Variants of a minibinder for a glycine betaine substrate-binding protein

The target is a bacterial ABC-type glycine betaine transport system substrate-binding domain-containing protein.

Target sequence: MNQPISRRGALALCGAATLSLFGAGALAGCSGSDGDAVTVGSKAFTEGVILSELYALALEDAGLTVNRSFEISGSLIHTALESGDIDLYPEYTGTGLISVLQMDPLTDPETVYNTVKDEYKKQFDLVWLDKSEAADGQGLVIRTEAAKRLGIKTISDLQAHAGELRFASQGQFDERADGLPALEAVYGPFDWKDHAVFDEGLKYQVLANDEMDVTPAYTTEAQLTDDAFTLLEDDKHVWPPYNVAPVVRAEVLDAHPQIEEALKRVNDALTTEELTRLNARVDIDKEEYEDVARAFFESIG

Starting binder sequence: MDVEKTMEELKDESEFMKDVYEKYVAIKEKYGGTEEFKKLEKIQKDLLDMFLNTGQDGMKQFHLENMQAALNKFEKEMS

Predicted starting complex, target first:
């Protein structure tokens, strides 16, 4: 709370003339504590700033001084981490694998995580901390009434009942290699009762109006906070997982070993459902992300 | 859909989309008409369709990242 000048920073850094190169920045009163500060970055989207604020709050609660450098372009944030412009940020396992490492997609969550963890350390000296259960990704949504009536919880259950259900597809999902073809290659044919293409903006309306039963959706879409809609489990892993985890420069983690335990508290509490609710509070309810993140952080103790 | 034209219409929405567009155009100018480019164009078309058909900002970001990754991979393989 009150951080005027750190006694430890002043004493440790003022020993001898070690600070002559840093006289303007490293030890100038308040700057001495800024030299110990941990900079948390974020990508430039709602979920990204919420997660990064949660990390910042957890680190501050652990006694660290935190700088926030949010809304960095996704094209630049890895470089910003490598260069030291930021010290850590929340990243997604699928992005690390496909975009940063430029590897072919994998769909098993543990395999993807272990691969990015090993390669980031080897190639960049960057450390992936434990992943949360929360994951973004492609999915299928069903009307909750139909799910309950037919006992459908997974995409495998859906495939077994597809002849009783109406599929509201969107865009080129039926023809994209990662869309319906991938679903059928993994789960078997879906012989839908009815099958039509709708605009993405209409998909939840046609489900709510009982015109269609199933539609493609992403796992953290805010409409999933409505109990009328149920996200199905991708039980055979047809789509790449995007699990959230902190990525930290190794030297920063070495200097501040409390980082790992502090961020574990946040990660252990995050689920896809919680992340969806947090996103909805900002995007739909128009709450400030700082307030949303603080309320969640306080709720997990 | 026409991938280049659609990207051009979207390029002012973000610096990231602008970078994707410019790289795609440069690649198309150099390799357009090749079978390798036809495969790349299909990948970009699919990712662009995914980008256009999500209302969730996080997934839009992932689709942009994948579009860029595919372009970078193509340049590496063709160099």
């Amino acid at each position: 709370m009150n951080q005027p000048i750190s006694r430890r920073g002043a004493l440790a850094l003022c020993g001898a003339a070690t600070l002559s190169l840093f006289g303007a920045g490293a030890l100038a009163g308040c700057s001495g504590s800024d030299g110990d500060a941990v900079t948390v970055g974020s990508k430039a989207f709602t979920e990204g700033v919420i997660l990064s604020e949660l990390y910042a709050l957890a680190l501050e609660d652990a006694g660290l001084t935190v700088n926030r450098s949010f809304e960095i372009s996704g094209s630049l944030i890895h470089t910003a981490l490598e260069s030291g412009d930021i010290d850590l940020y929340p990243e997604y396992t699928g992005t690390g694998l496909i975009s940063v490492l430029q590897m072919d997609p994998l769909t098993d969550p543990e395999t993807v995580y272990n691969t990015v963890k090993d390669e980031y350390k080897k190639q960049f000296d960057l450390v992936w901390l434990d992943k949360s259960e929360a994951a973004d990704g492609q999915g299928l949504v069903i009307r909750t009434e139909a799910a309950k009536r037919l006992g459908i919880k997974t995409i495998s259950d859906l495939q077994a009942h597809a002849g009783e259900l109406r599929f509201a597809s969107q865009g080129q999902f039926d023809e994209r290699a990662d869309g319906l073809p991938a679903l059928e290659a993994v789960y078997g044919p879906f012989d839908w009762k009815d099958h039509a293409v709708f605009d993405e903006g209409l998909k939840y309306q046609v489900l709510a109006n009982d015109e269609m039963d199933v539609t493609p959706a992403y796992t953290t879409e805010a409409q999933l906070t409505d109990d009328a809609f149920t996200l199905l489990e991708d039980d055979k892993h047809v789509w790449p997982p995007y699990n959230v985890a902190p990525v930290v420069r190794a030297e920063v983690l070495d200097a501040h070993p409390q980082i790992e335990e502090a961020l574990k508290r946040v990660n252990d509490a995050l689920t896809t459902e919680e992340l969806t609710r947090l996103n909805a509070r900002v995007d739909i309810d128009k709450e400030e992300y700082e307030d949303v993140a603080r309320a969640f952080f306080e709720s997990i103790g | 859909m026409d991938v280049e034209k659609t990207m051009e219409e979207l390029k002012d929405e973000s610096e990231f989309m602008k970078d994707v567009y410019e790289k795609y155009v440069a690649i198309k100018e150099k390799y357009g008409g090749t079978e390798e480019f036809k495969k790349l164009e299909k990948i970009q078309k699919d990712l662009l369709d995914m980008f256009l058909n999500t209302g969730q900002d996080g997934m839009k970001q992932f689709h942009l990242e994948n579009m860029q990754a595919a372009l970078n991979k193509f340049e590496k393989e063709m160099s």

All structures and binding outcomes described here are computational predictions, and none has been measured.

The first mutant, D49L in helix 3, ranks far lower than the starting binder, which serves as the reference. The binder's Asp49 lies against target Gly171, hydrogen bonds to the Gln172 backbone and forms a salt bridge with Arg176. The mutant cannot be placed reliably, but a hydrophobic leucine probably suits this polar patch poorly.

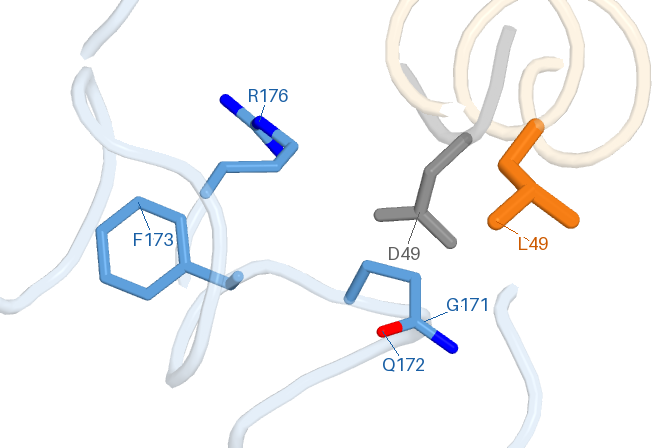
D49L is shown with the old side chain in gray, the new one in orange, and target Gly171, Gln172, Phe173 and Arg176 in blue. Each close-up shows one of several predicted models, with close polar atoms joined by dashes; only those that persist from model to model count as bonds in the text.

E65L, in helix 4, is predicted to diminish binding. The binder's Glu65 pairs with target Lys43 and hydrogen bonds to Thr95. Leucine can do neither, which plausibly explains the decline, although the mutant's position on the target is uncertain.

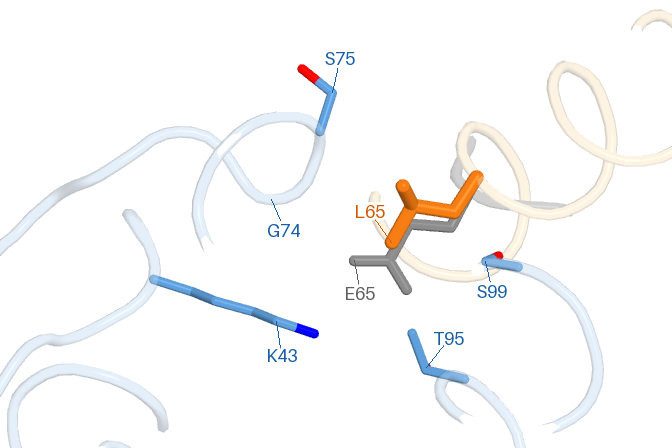
E65L is shown with target Lys43, Thr95 and Ser99.

Combining D19E in helix 2 with M50R in helix 3 is computed to be strongly unfavorable. In the reference, Asp19 only grazes target Ser75, while Met50 rests against target Arg176 and Asp178. A new arginine might be repelled by Arg176, but no dependable model of this complex emerges, and either swap could be responsible.

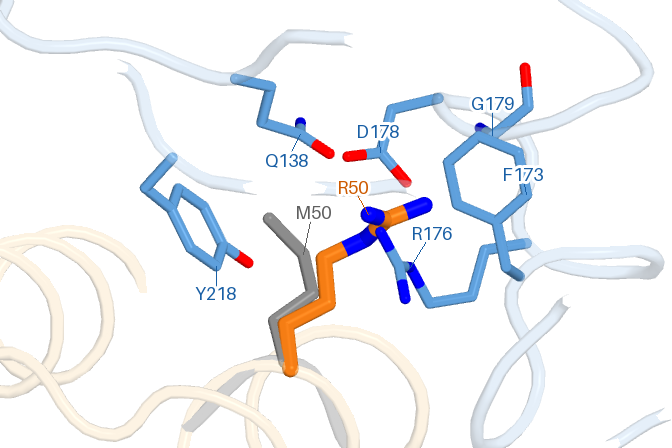
M50R is overlaid on the reference pose near target Phe173, Arg176 and Asp178.

With F62I and A69G, both in helix 4, the modelled interaction gets much stronger, and this mutant becomes the reference. Ile62 keeps the phenylalanine's contacts with target Tyr92 and Tyr242, though here not Asp136, while Gly69 largely gives up the alanine's contact with target Ser99. Elsewhere, binder Gln61 now meets target Phe45. Smaller side chains may let the helix settle better, but neither swap can be credited alone.

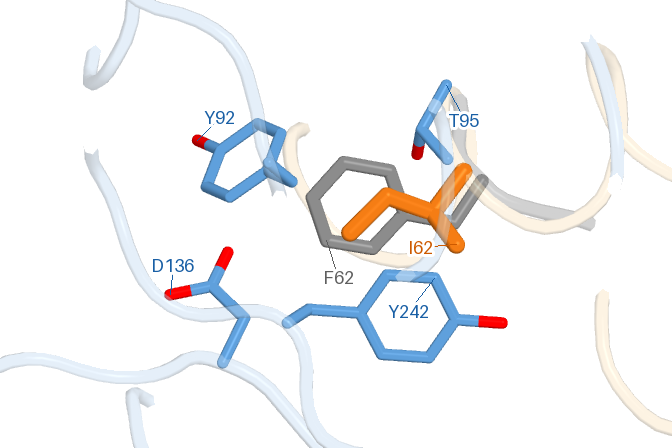
F62I is shown among target Tyr92, Thr95, Asp136 and Tyr242.

The K73S mutant ranks lower. Near the end of helix 4, the binder's Lys73 touches target Gln102 and forms a salt bridge with Asp104. Serine, short and uncharged, loses the bridge and scarcely reaches Gln102, suggesting that length or charge helps here.

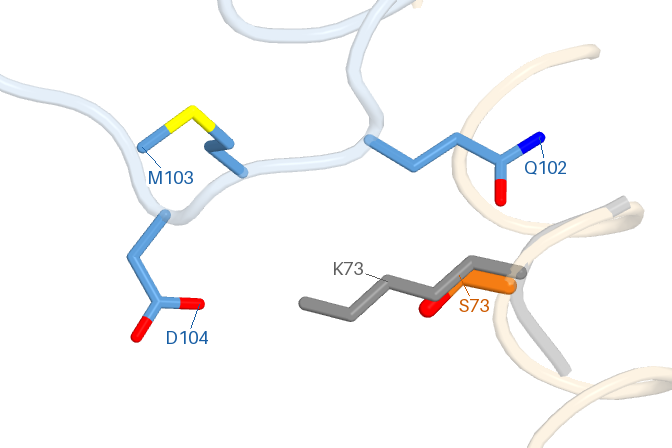
K73S is shown beside target Gln102, Met103 and Asp104.

D46E in helix 3, together with G55Y in the following loop, is predicted to diminish binding sharply. Tyr55 gains contact with target Glu200 and Gly201, but Glu46 loses the aspartate's packing against target Arg176 and its hydrogen bond to the Ala177 backbone. Binder Asp49 also parts from Arg176. The disruption seems to outweigh the added packing, whichever swap causes it.

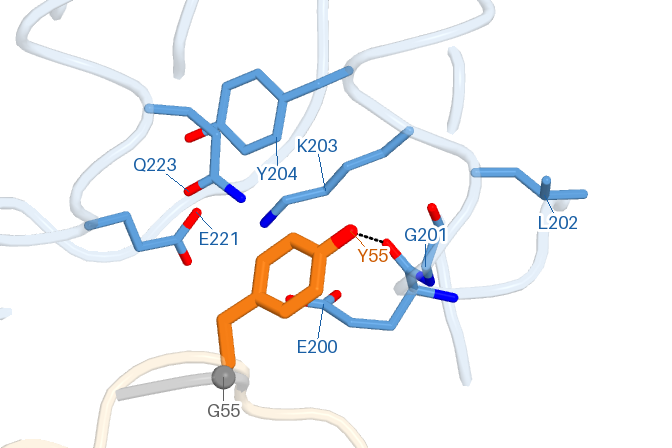
G55Y is shown with target Glu200, Gly201 and Glu221.

Q68F, in helix 4, is predicted to boost binding and is carried into the reference. Where glutamine only brushes target Ser75, the phenylalanine ring lies against it. Binder Asp19 also gains packing and a hydrogen bond with that serine, and binder Gln61 reaches target Lys43. The broad ring may help helices 2 and 4 close around this target loop.

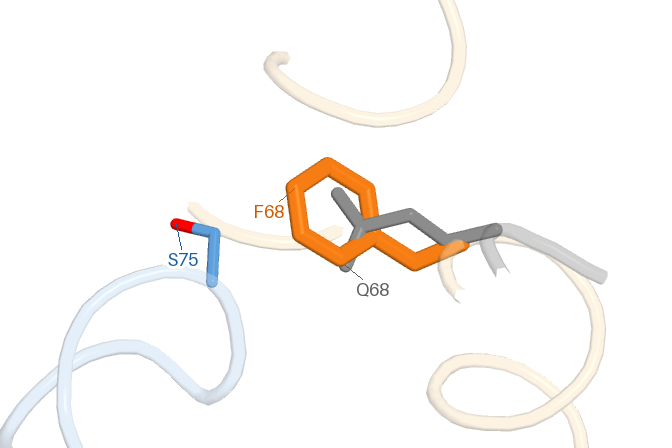
Q68F is shown next to target Ser75.

With G58I, early in helix 4, the modelled interaction gets weaker. Gly58 hardly meets the target, whereas isoleucine presses against its Phe45, Tyr92 and Asp136. However, binder Gln56 and Met59 lose packing with target Thr220 and Asp136, respectively, and the salt bridge from binder Asp49 breaks. The added bulk probably displaces its neighbors.

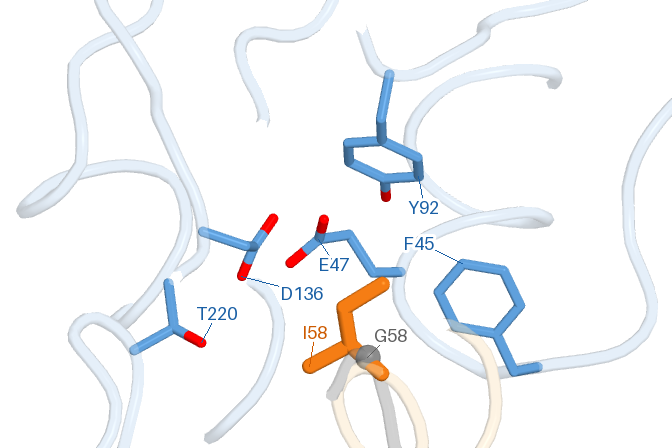
G58I is shown among target Phe45, Tyr92 and Asp136.

One position along, M59W is computed to be unfavorable. Tryptophan retains the methionine's contacts with target Asp136, Gly137 and Tyr218 and adds Tyr242. Meanwhile, binder Ile62, which touches Asp136 in the current reference, loses that contact. A flexible methionine may fit this space better than a large, rigid ring.

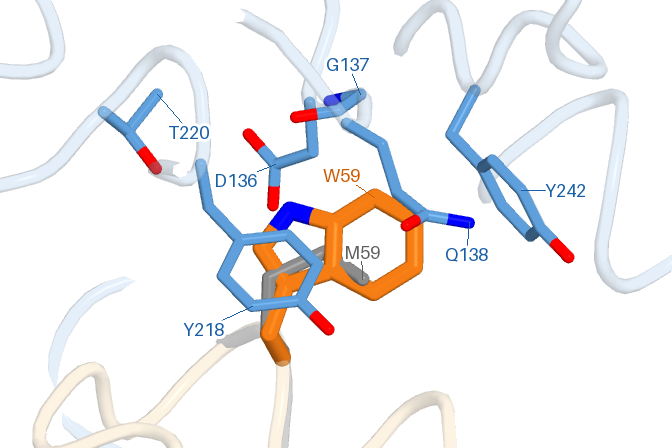
M59W is shown with target Asp136, Gly137, Tyr218 and Tyr242.

The mutant carrying F16V in helix 2 and M50I in helix 3 ranks far lower. Val16 keeps target Gly74 but loses Ser75, and Ile50 keeps target Arg176 but loses Asp178. Binder His63 also gives up its hydrogen bond and packing with target Tyr218. Both shorter, branched side chains appear to lack reach, though their effects cannot be separated.

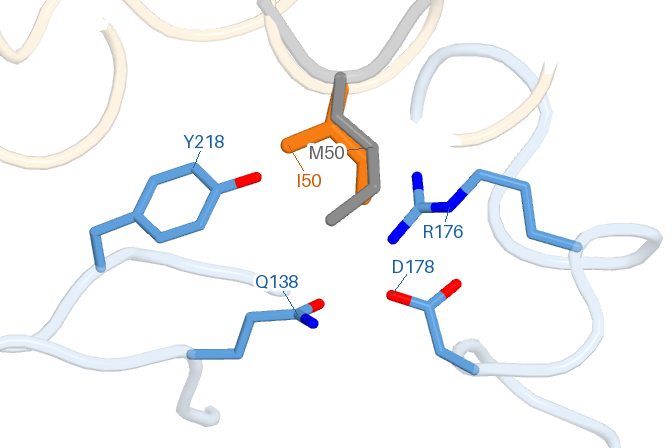
M50I is shown near target Arg176, Asp178 and Tyr218.

D57R and E65Y, both in helix 4, together make the modelled interaction much weaker. Arg57 replaces a like-charge approach to target Asp283 with a salt bridge and hydrogen bonds to Thr46. Tyr65 bonds to the target's Gly74 backbone but lacks the glutamate's salt bridge to Lys43 and hydrogen bond to Thr95. Those losses may dominate, although the pair does not isolate them.

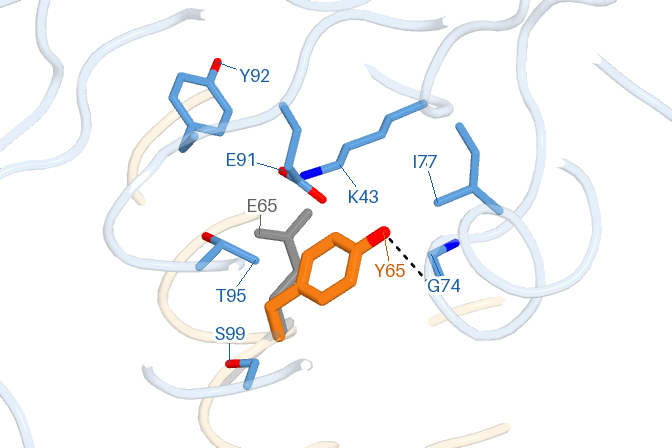
E65Y is shown with target Lys43, Gly74, Thr95 and Ser99.

Q56S, in the loop between helices 3 and 4, is computed to be favorable, and the reference now includes it. Glutamine leans against target Thr220 and Glu221, while serine makes a hydrogen bond to Thr220. A compact, well-placed hydroxyl seems to serve this loop better than the longer side chain's packing.

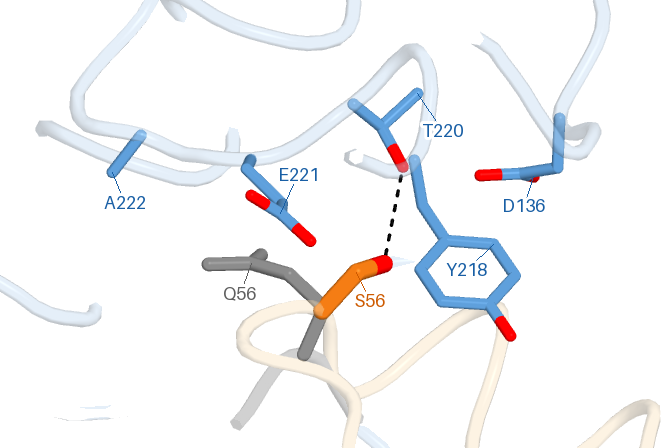
Q56S is shown beside target Thr220 and Glu221.

Pairing D57V with I62Y in helix 4 is predicted to diminish binding greatly. Val57 removes the negative charge near target Asp283 and touches Phe45. Tyr62 keeps target Asp136 and Tyr242 but loses the isoleucine's contact with Tyr92, and binder Asn66 loses a hydrogen bond to target Ser99. An aromatic ring may fit poorly at position 62, though valine could share the blame.

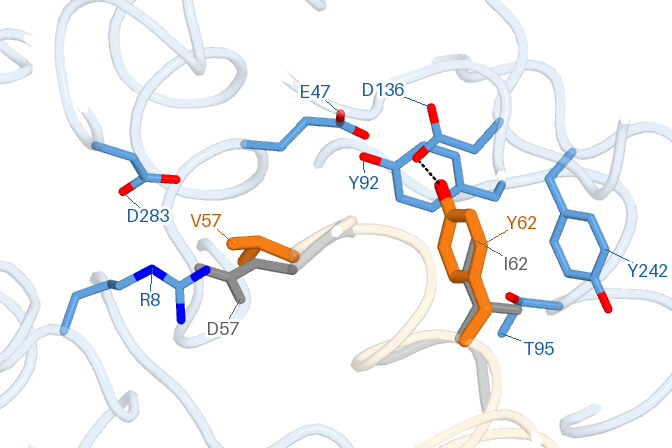
I62Y and D57V are shown with target Tyr92, Asp136, Tyr242 and Asp283.

E65L, now made in the updated reference, ranks far lower. Leucine still lies against target Thr95 and keeps a hydrogen bond from its own backbone to Ser99. The glutamate's salt bridge to target Lys43 and hydrogen bond to Thr95 disappear, and binder Gln61 also leaves Lys43. This single swap points to the carboxylate as the valuable feature.

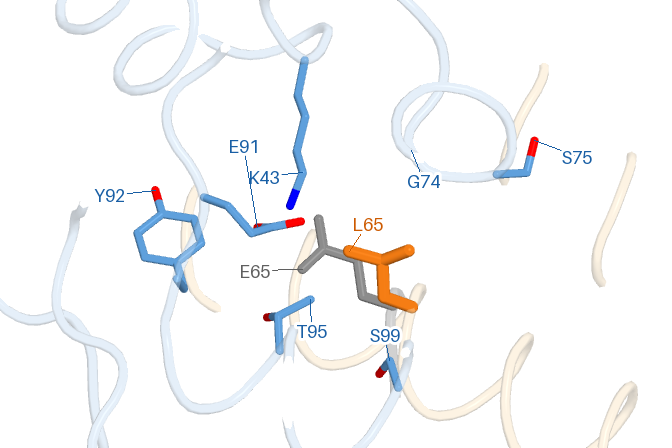
E65L is shown among target Lys43, Glu91, Thr95 and Ser99.

D49E in helix 3 and T54S in the adjoining loop leave predicted binding about unchanged, so the reference stands. Ser54 touches target Tyr218 as threonine does. Glu49 holds no stable contact, giving up the aspartate's links to target Gly171, Gln172 and Arg176. The contacts do not explain why this costs so little, but the result suggests that polarity or charge at position 49 matters more than the particular salt bridge.

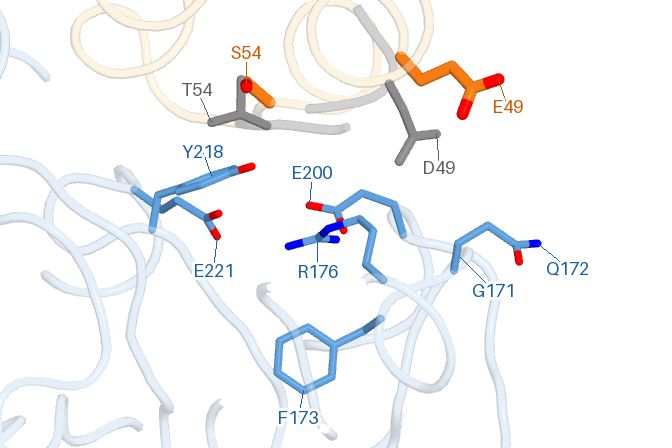
D49E and T54S are shown with target Gly171, Gln172, Arg176 and Tyr218.

The best design overall carries F62I, A69G, Q68F and Q56S. It ranks far higher than the start, and its interface is predicted with confidence.

Final binder sequence: MDVEKTMEELKDESEFMKDVYEKYVAIKEKYGGTEEFKKLEKIQKDLLDMFLNTGSDGMKQIHLENMFGALNKFEKEMS

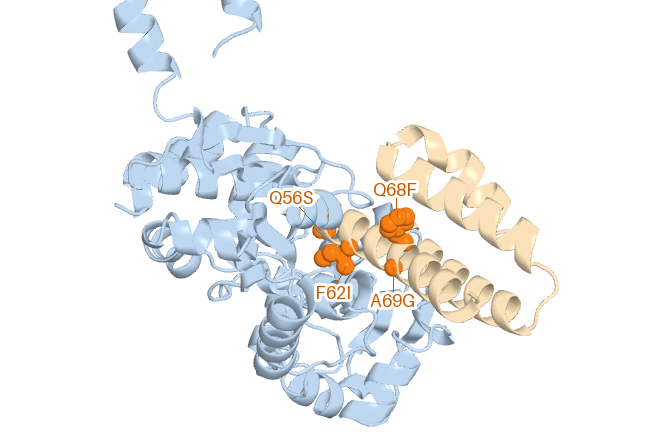
The whole final complex is shown with the target in pale blue, the binder in pale orange and the side chains that differ from the start as orange spheres.

Against this target, the predictions favor a binder whose helix 4 combines specific polar contacts with moderately sized hydrophobic side chains. The clearest preference is for glutamate at position 65, facing target Lys43 and Thr95. Glycine at 58 and methionine at 59 suit the space near target Asp136, while isoleucine at 62 and glycine at 69 are favored as a pair. Phenylalanine at 68 covers target Ser75, and lysine is preferred to serine at 73, although its salt bridge is absent from the final model. Binder His63 and Asn66 hydrogen bond to target Tyr218 and Tyr242, respectively, but remain untested.

Outside that helix, the predictions favor serine at binder position 56, facing target Thr220, and an acidic residue at 49. Keeping binder Phe16, Asp46, Met50 and Gly55 is supported only by paired swaps. The changes to avoid are leucine at 49, loss of the carboxylate at 65, and extra bulk at 58 or 59, where added contacts come with weaker predicted binding.